# Side-chain swaps in a thioesterase minibinder

Target, a thioesterase from Mycobacteroides: MIADTSTAPNPSNLTEFVNNIVALSVPLIHRMGVTALDVVPGRATSMIPLEGNTNHIGTLYAGALFTLAESVGGALAIGTFDMTQYYPIVKGFSIAYRNPAVSDVRVEARIDAQKAAEVMAIADETGKADFDIECELLDSAGVVVANSYGKYQLRRHGT

Starting minibinder: DDDDDFEEFLEEFLEKLKDGQFKEAIRILYEEVKKNKDNIDDLAPKLTQALKEFLKKHKSPEYIFIVKALLGFVLGAKNDDFEDFFEWFLKRR

The predicted pose of the binder on its target:
């Protein structure tokens, strides 16, 4: 089964759907202000505000940056895969902090159509399939404040 | 009356959900949302309560996730173009 790459009639509906699921499923992420800004099949962009997430010296708390980076893979999976057939989980995650963040921070996650199709095919055959997402977290000036590597799994319902 | 119609919808919807027929459950929900577009504020709390009670009885990860996804659909139903989005979503493979 090849992932449908057709654009939703209004891309903001998929983004809102992702934000609604996250708010309902993981209220902590929602309370931190993590928000999906743009979600289409194969690509998700999220942000976290500096305000409310500062550490003891006024930069973005490392755990908040972790939360942003970890959650964007979930947003990607919800936007890319059919939630009536699959749900995503996180198997492992690492992050390296490169520069202090003194602004809001954004992140983009991607999975190409061929890889998404391979993930679905494996999940259909065995009930689950792993995929990895690497990201750069950017401040408002485009400076990389962190790099992340997430190990995710797509699970088929009923397995 | 309207209460009888809602209960008929709910019975069919929850049966499909319990049986793991999630696309059919979403189709049933979509038709109910479309029929009640002007009254979403009345529909959403009743559906939310029913889904919360369903989840008390069905605690597997897939049921937990799909219930949250279904509530996400209902929250988006107030959008003027929700019908196009639901139709696109239902056609996904």
């Amino acid at each position: 089964m090849i992932a449908d790459t057709s654009t939703a009639p209004n891309p903001s509906n998929l983004t809102e759907f992702v934000n609604n699921i996250v708010a309902l499923s993981v209220p902590l992420i929602h309370r931190m202000g993590v928000t999906a800004l743009d979600v289409v099949p194969g690509r998700a962009t999220s942000m976290i505000p500096l305000e409310g997430n500062t550490n003891h010296i006024g930069t973005l708390y490392a755990g908040a940056l972790f939360t942003l980076a970890e959650s964007v893979g979930g947003a990607l999976a919800i936007g890319t895969f059919d939630m009536t057939q699959y749900y995503p989980i996180v198997k492992g995650f690492s992050i390296a902090y490169r520069n202090p963040a003194v602004s809001d921070v954004r992140v983009e996650a991607r999975i190409d159509a061929q890889k998404a199709a391979e993930v679905m095919a494996i999940a259909d055959e065995t009930g689950k399939a792993d995929f990895d997402i690497e990201c750069e977290l950017l401040d408002s000036a485009g400076v990389v404040v962190a790099n992340s590597y997430g190990k995710y799994q797509l699970r088929r319902h009923g397995t | 009356d309207d209460d009888d119609d809602f209960e008929e919808f709910l019975e069919e919807f929850l049966e499909k959900l319990k049986d793991g027929q999630f696309k059919e459950a979403i189709r049933i929900l979509y038709e109910e949302v479309k029929k009640n577009k002007d009254n979403i504020d009345d529909l959403a709390p009743k559906l939310t309560q029913a889904l919360k009670e369903f989840l008390k009885k069905h605690k597997s990860p897939e049921y937990i996730f799909i219930v949250k996804a279904l509530l996400g659909f209902v929250l988006g139903a107030k959008n003027d173009d929700f019908e196009d989005f639901f139709e696109w979503f239902l056609k996904r493979r």

Every structure and outcome here is a computational prediction, and none comes from an experiment.

## Trial 1: E62→L/D81→L

Problem: The starting design is the first template. Its E62, in helix 4, lies against target Y87 and H157, while its loop residue D81 hydrogen-bonds to target N10 and N13. What happens when both become leucine?

Solution: Predicted binding is greatly reduced, and the binder cannot be placed reliably. Leucine cannot make D81's side-chain hydrogen bonds, a plausible cost, though either swap could be responsible.

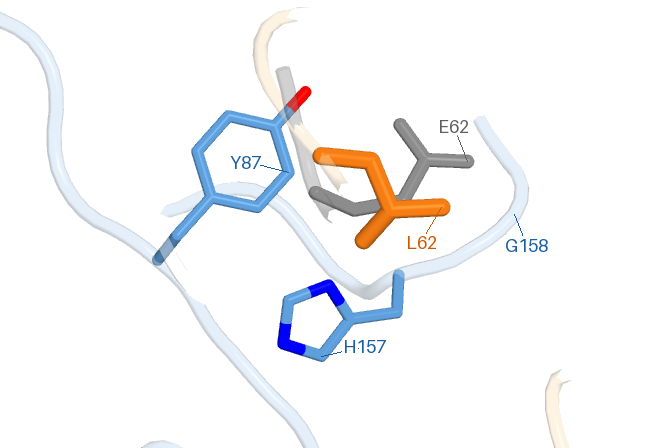
Binder E62→L near target Y87, H157 and G158, with the old side chain in gray, the new one in orange and target residues in blue. These views use one predicted model apiece and draw its polar contacts as dashes; the text goes by what most predictions agree on, which may be fewer bonds.

## Trial 2: F13→L

Problem: Binder F13, in helix 1, has no consistent contact with the target. Does leucine here make a difference?

Solution: Predicted binding is essentially unchanged, so the template stays. L13 also sits clear of the target, which probably explains the tolerance.

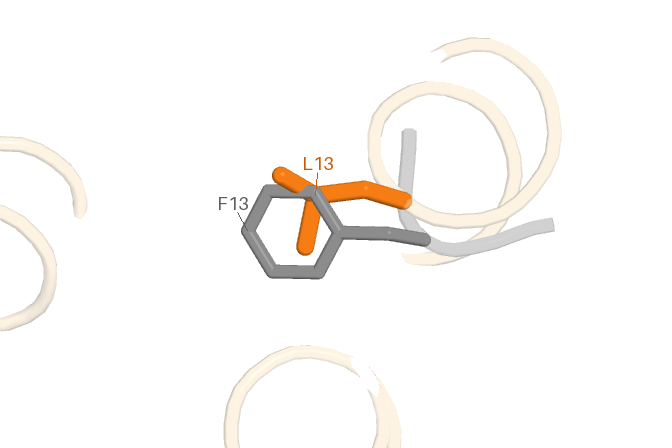
Binder F13→L, with no target residue near enough to draw.

## Trial 3: A69→S/F85→H

Problem: Binder A69, in helix 4, only grazes target F17 and I21. Binder F85, in helix 5, rests against target N13, L14 and F17. How do more polar replacements fare?

Solution: The pair is strongly disfavored by the calculation, which finds no dependable binding mode. Both swaps put polar groups beside a largely hydrophobic surface, where shedding water may go unrewarded. Their separate effects are unknown.

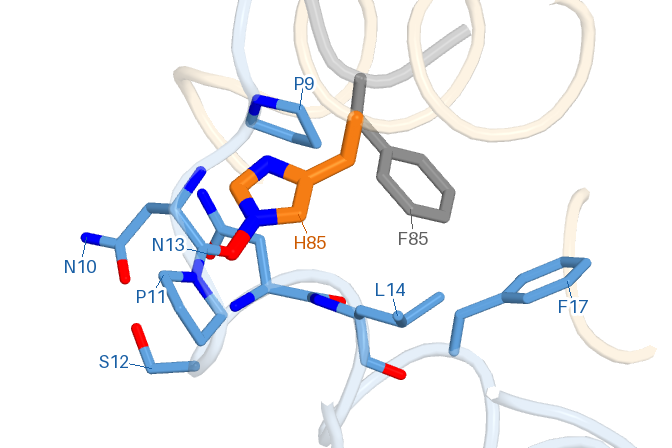
Binder F85→H beside target N13, L14 and F17.

## Trial 4: K68→W/F73→M

Problem: In binder helix 4, K68 touches target L24 and S25 and hydrogen-bonds to the L24 backbone, while F73 meets target F17. What do tryptophan and methionine do here?

Solution: Computed binding holds about level, and neither swap is kept. W68 still touches target L24 and S25 without the hydrogen bond, and M73 still meets target F17. Both sites seem to accept other bulky side chains, although opposing effects could be cancelling.

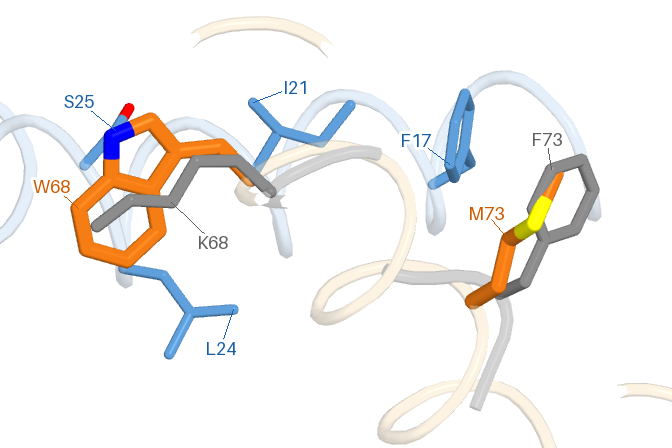
Binder K68→W/F73→M with target F17, I21, L24 and S25.

## Trial 5: W88→F

Problem: Binder W88, in helix 5, nestles against target A8, P9, L14 and P41. How does a smaller aromatic compare?

Solution: Computed binding goes down sharply, and the arrangement of the complex becomes uncertain. Tryptophan's broad double ring probably spans this nonpolar patch in a way that phenylalanine cannot.

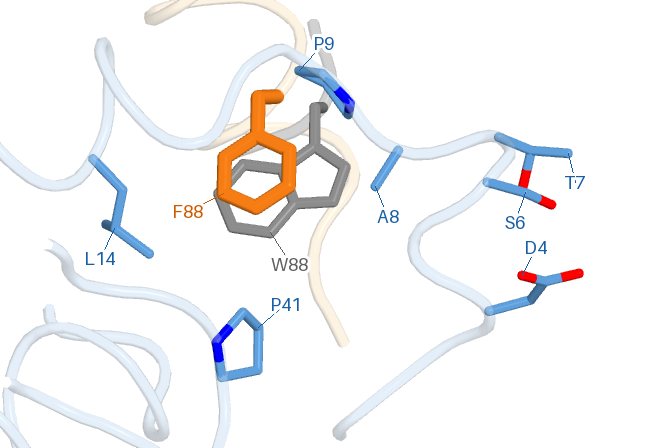
Binder W88→F among target A8, P9, L14 and P41.

## Trial 6: F89→H

Problem: Binder F89, a neighbor in helix 5, contacts target F17 and M83. What follows from changing its ring to histidine's?

Solution: The swap is predicted to weaken binding, and no trustworthy placement emerges. Histidine's smaller, more polar ring is likely a poorer partner for these hydrophobic side chains.

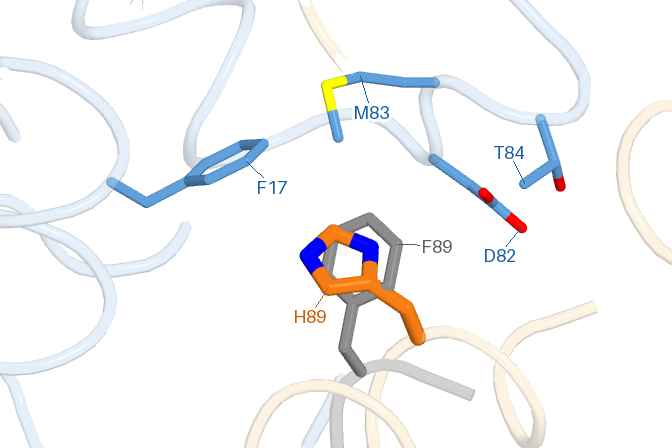
Binder F89→H near target F17, D82, M83 and T84.

## Trial 7: W88→V/R92→H

Problem: Binder W88 covers target A8, P9, L14 and P41, and binder R92, in the final loop, hydrogen-bonds to the backbone of target G79 and T80. What if both are shortened?

Solution: Predicted binding is heavily reduced, with the binder's position left in doubt. Valine offers even less surface than phenylalanine, so that swap could be enough to explain the result. Histidine's shorter reach may add to the loss.

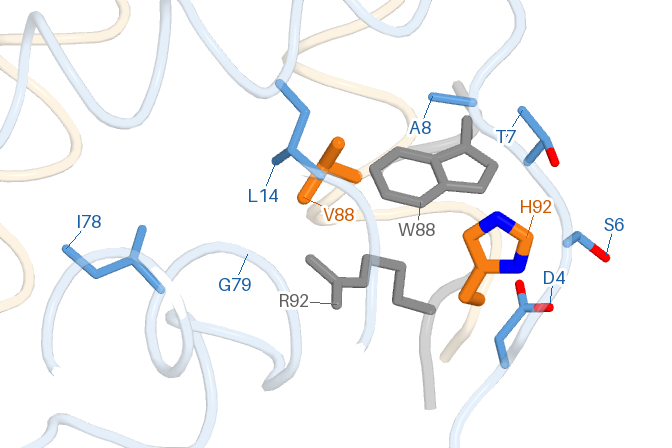
Binder W88→V/R92→H, overlaid on the template's pose, near target A8, L14, I78 and G79.

## Trial 8: F22→Q

Problem: Binder F22, in helix 2, leans on target T84 and H157. These are polar neighbors, so how does glutamine do?

Solution: Computed binding goes down. Q22 keeps the contact with target T84 but loses H157, suggesting that a flat ring bridges the two better than a flexible amide.

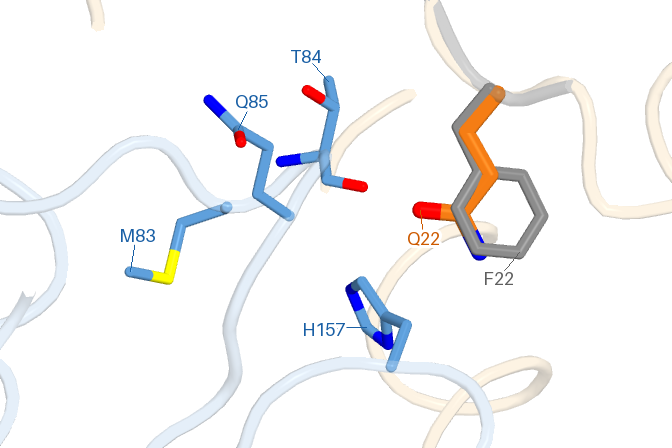
Binder F22→Q with target T84, Q85 and H157.

## Trial 9: W88→R

Problem: Arginine is large and has a flat tip. What happens when it takes binder W88's place against target A8, P9, L14 and P41?

Solution: The calculation disfavors it by a wide margin and settles on no convincing complex. Taken with phenylalanine and valine, this suggests that the patch needs a side chain that is both broad and largely nonpolar.

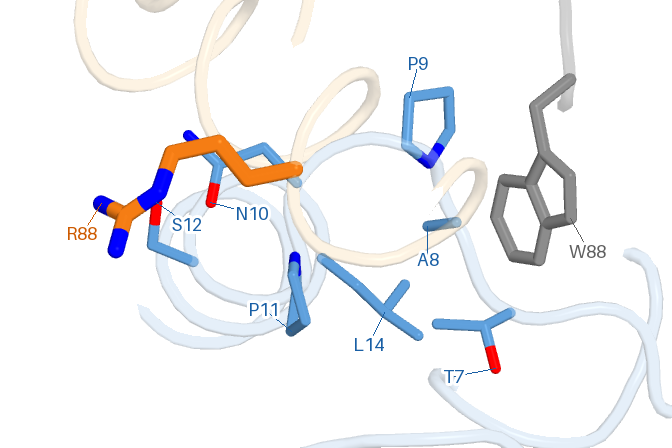
Binder W88→R, overlaid on the template's pose, beside target A8, P9 and L14.

## Trial 10: N79→Q/R92→A

Problem: Binder loop residue N79 hydrogen-bonds to target N13 and E16, and binder R92 to the backbone of target G79 and T80. What comes of lengthening the first and trimming the second?

Solution: Together they are predicted to weaken binding. Q79 bonds to and touches target E16 but lets go of N13, while A92 makes no hydrogen bonds and touches target A3 instead. The lost bonds are a likely cause, though the cost cannot be divided between the swaps.

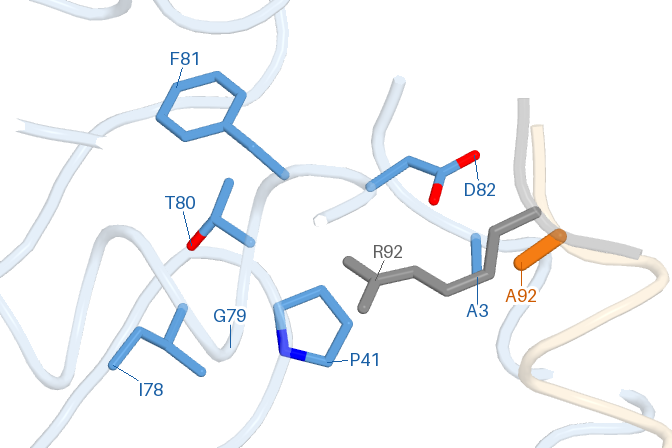
Binder R92→A with target A3, G79 and T80.

## Trial 11: F65→K

Problem: Binder F65, in helix 4, sits against target M83, Y87 and P88. How does lysine fare among them?

Solution: Computed binding goes down steeply, and no reliable docking is found. The swap probably removes a well-fitted ring and forces a charge into a hydrophobic site.

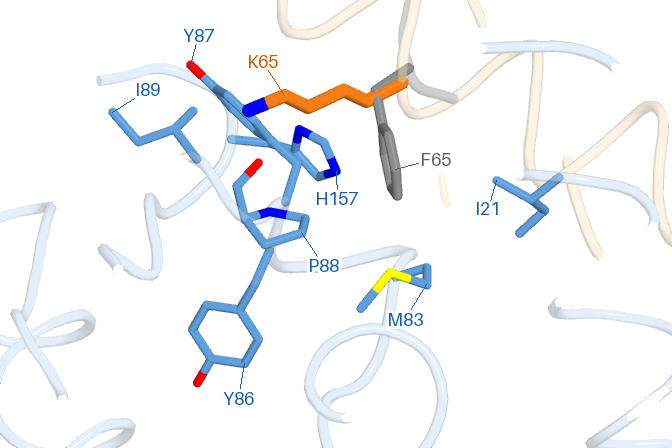
Binder F65→K, overlaid on the template's pose, near target M83, Y87 and P88.

## Trial 12: G76→L

Problem: Binder G76, in helix 4, makes only glancing contact with target E16 and N20. What does adding a leucine side chain do?

Solution: Predicted binding is improved, and this design becomes the template. L76 lies against target E16 and F17, although binder L75 loses touch with target L24. Leucine probably fills space that glycine leaves empty, and it also tends to stabilize a helix.

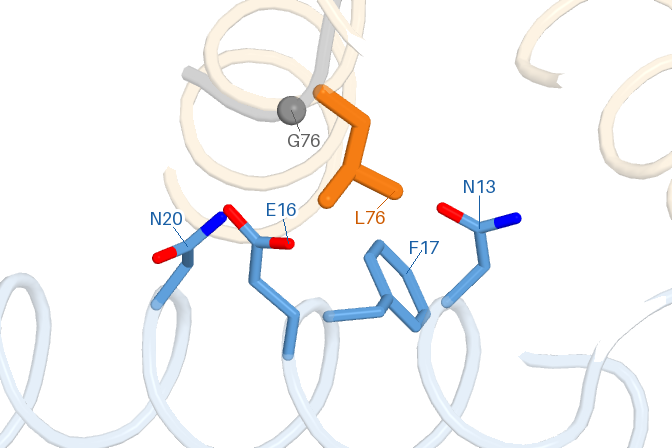
Binder G76→L facing target N13, E16, F17 and N20.

## Trial 13: E12→K/G72→A

Problem: Binder E12, in helix 1, has no lasting target contact. Binder G72, in helix 4, hydrogen-bonds through its backbone to target N20. What is the effect of a charge reversal and an added methyl group?

Solution: The pair is favored by the calculation, and both swaps enter the template. A72 keeps the backbone bond and now fits against target F17, N20 and I21, while K12 remains off the interface. The contacts point toward alanine filling a small gap, but neither swap is tested alone.

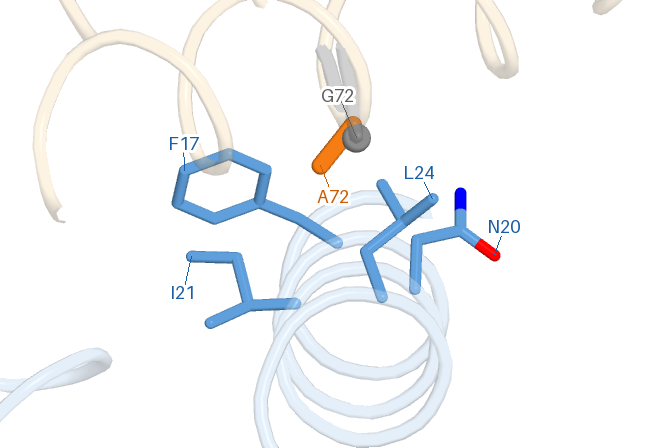
Binder G72→A with target F17, N20, I21 and L24.

## Trial 14: L76→F/R92→L

Problem: Binder L76 touches target E16 and F17. Binder R92 bonds to the backbone of target G79 and T80 and, in this template, also touches F81 and D82. How do phenylalanine and leucine compare?

Solution: Predicted binding is reduced, so the template stands. F76 touches target N13 and E16 but not F17, and L92 has no persistent contact. Hydrogen bonds from binder A72 to target N20 and from binder N79 to target N13 also disappear. The larger ring may nudge helix 4, the arginine's bonds may be missed, or both.

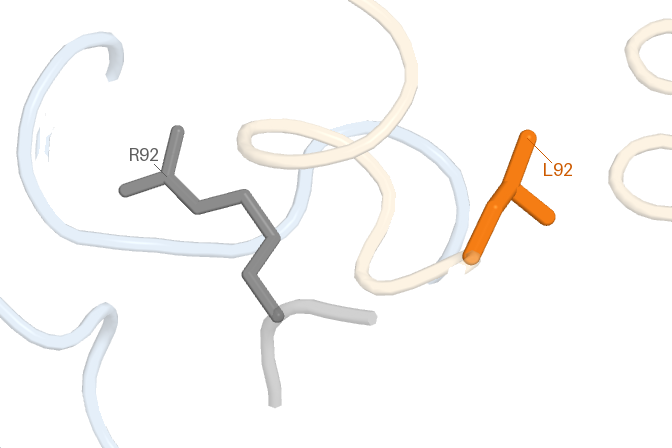
Binder R92→L, with the earlier binder overlaid on the new pose and no target residue near enough to draw.

## Trial 15: K68→Y/N79→S

Problem: Binder K68 touches target L24 and bonds to its backbone, while binder N79 bonds to target N13 and E16. What changes with tyrosine and serine?

Solution: Computed binding barely moves, and the template is retained. Y68 lies along target L24 and S25 without the hydrogen bond. S79 bonds only to target N13, and binder D81 loses its own bond to that residue. Added ring contact may offset these losses, or the bonds may individually matter little.

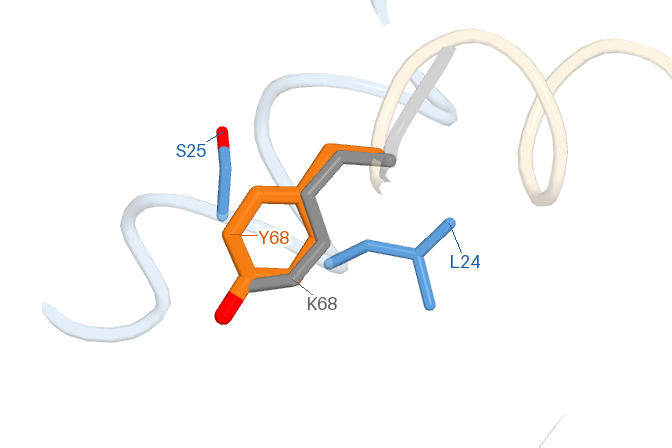
Binder K68→Y beside target L24 and S25.

## Trial 16: D80→P/F89→Y

Problem: Binder D80, in the loop before helix 5, has no regular target contact. Binder F89 now touches target F17 and T84. What do a proline and a ring hydroxyl bring?

Solution: These swaps are predicted to strengthen binding, and both are kept. Y89 rests against target F17 and D82 and hydrogen-bonds to the M83 backbone. Unlike histidine, tyrosine preserves the six-membered ring, which may let it add a polar bond while still covering F17. P80 makes no consistent contact but could stiffen the loop, so the credit may be shared.

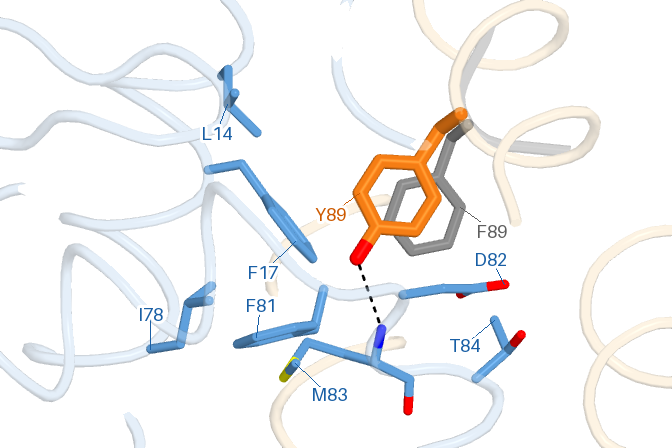
Binder F89→Y with target F17, D82, M83 and T84.

## What the target wants

The best design carries E12→K/G72→A/G76→L/D80→P/F89→Y. Its interface is modelled with confidence, and its predicted binding is greatly improved over the start.

Final minibinder: DDDDDFEEFLEKFLEKLKDGQFKEAIRILYEEVKKNKDNIDDLAPKLTQALKEFLKKHKSPEYIFIVKALLAFVLLAKNPDFEDFFEWYLKRR

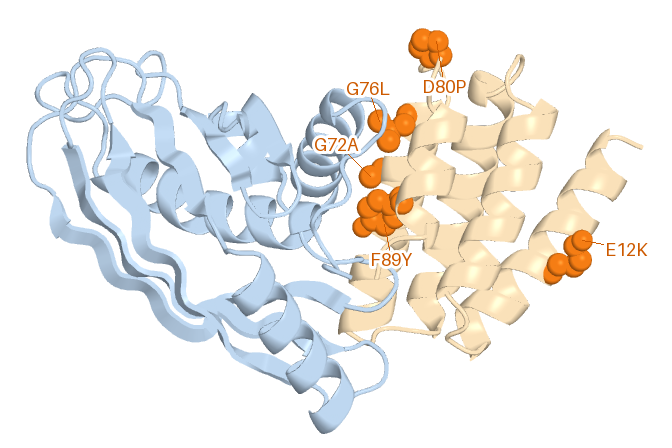
The final complex, with the target in pale blue, the binder in pale orange and side chains that differ from the start as orange spheres.

The predictions favor aromatic anchors on the binder: W88 at target A8, P9 and P41, F65 at target M83, Y87 and P88, and F22 at target T84 and H157. Binder position 89 suits phenylalanine or tyrosine beside target F17, with tyrosine also reaching the M83 backbone. Binder F85 at target L14 probably belongs to this group, though it is changed only as part of a pair.

Along binder helix 4, the calculations favor nonpolar filling against the target helix bearing E16, F17, N20 and I21, with leucine at 76 and, less certainly, alanine at 72. Binder positions 68 and 73 appear more forgiving.

Around this core, the favored designs keep binder R92 bonded to the backbone of target G79 and T80, and binder D81 beside target N10 and N13. Every variant replacing either has lower predicted binding, though always with a second swap present. Above all, the predictions argue against shrinking the aromatic anchors or trading them for charged or small polar side chains.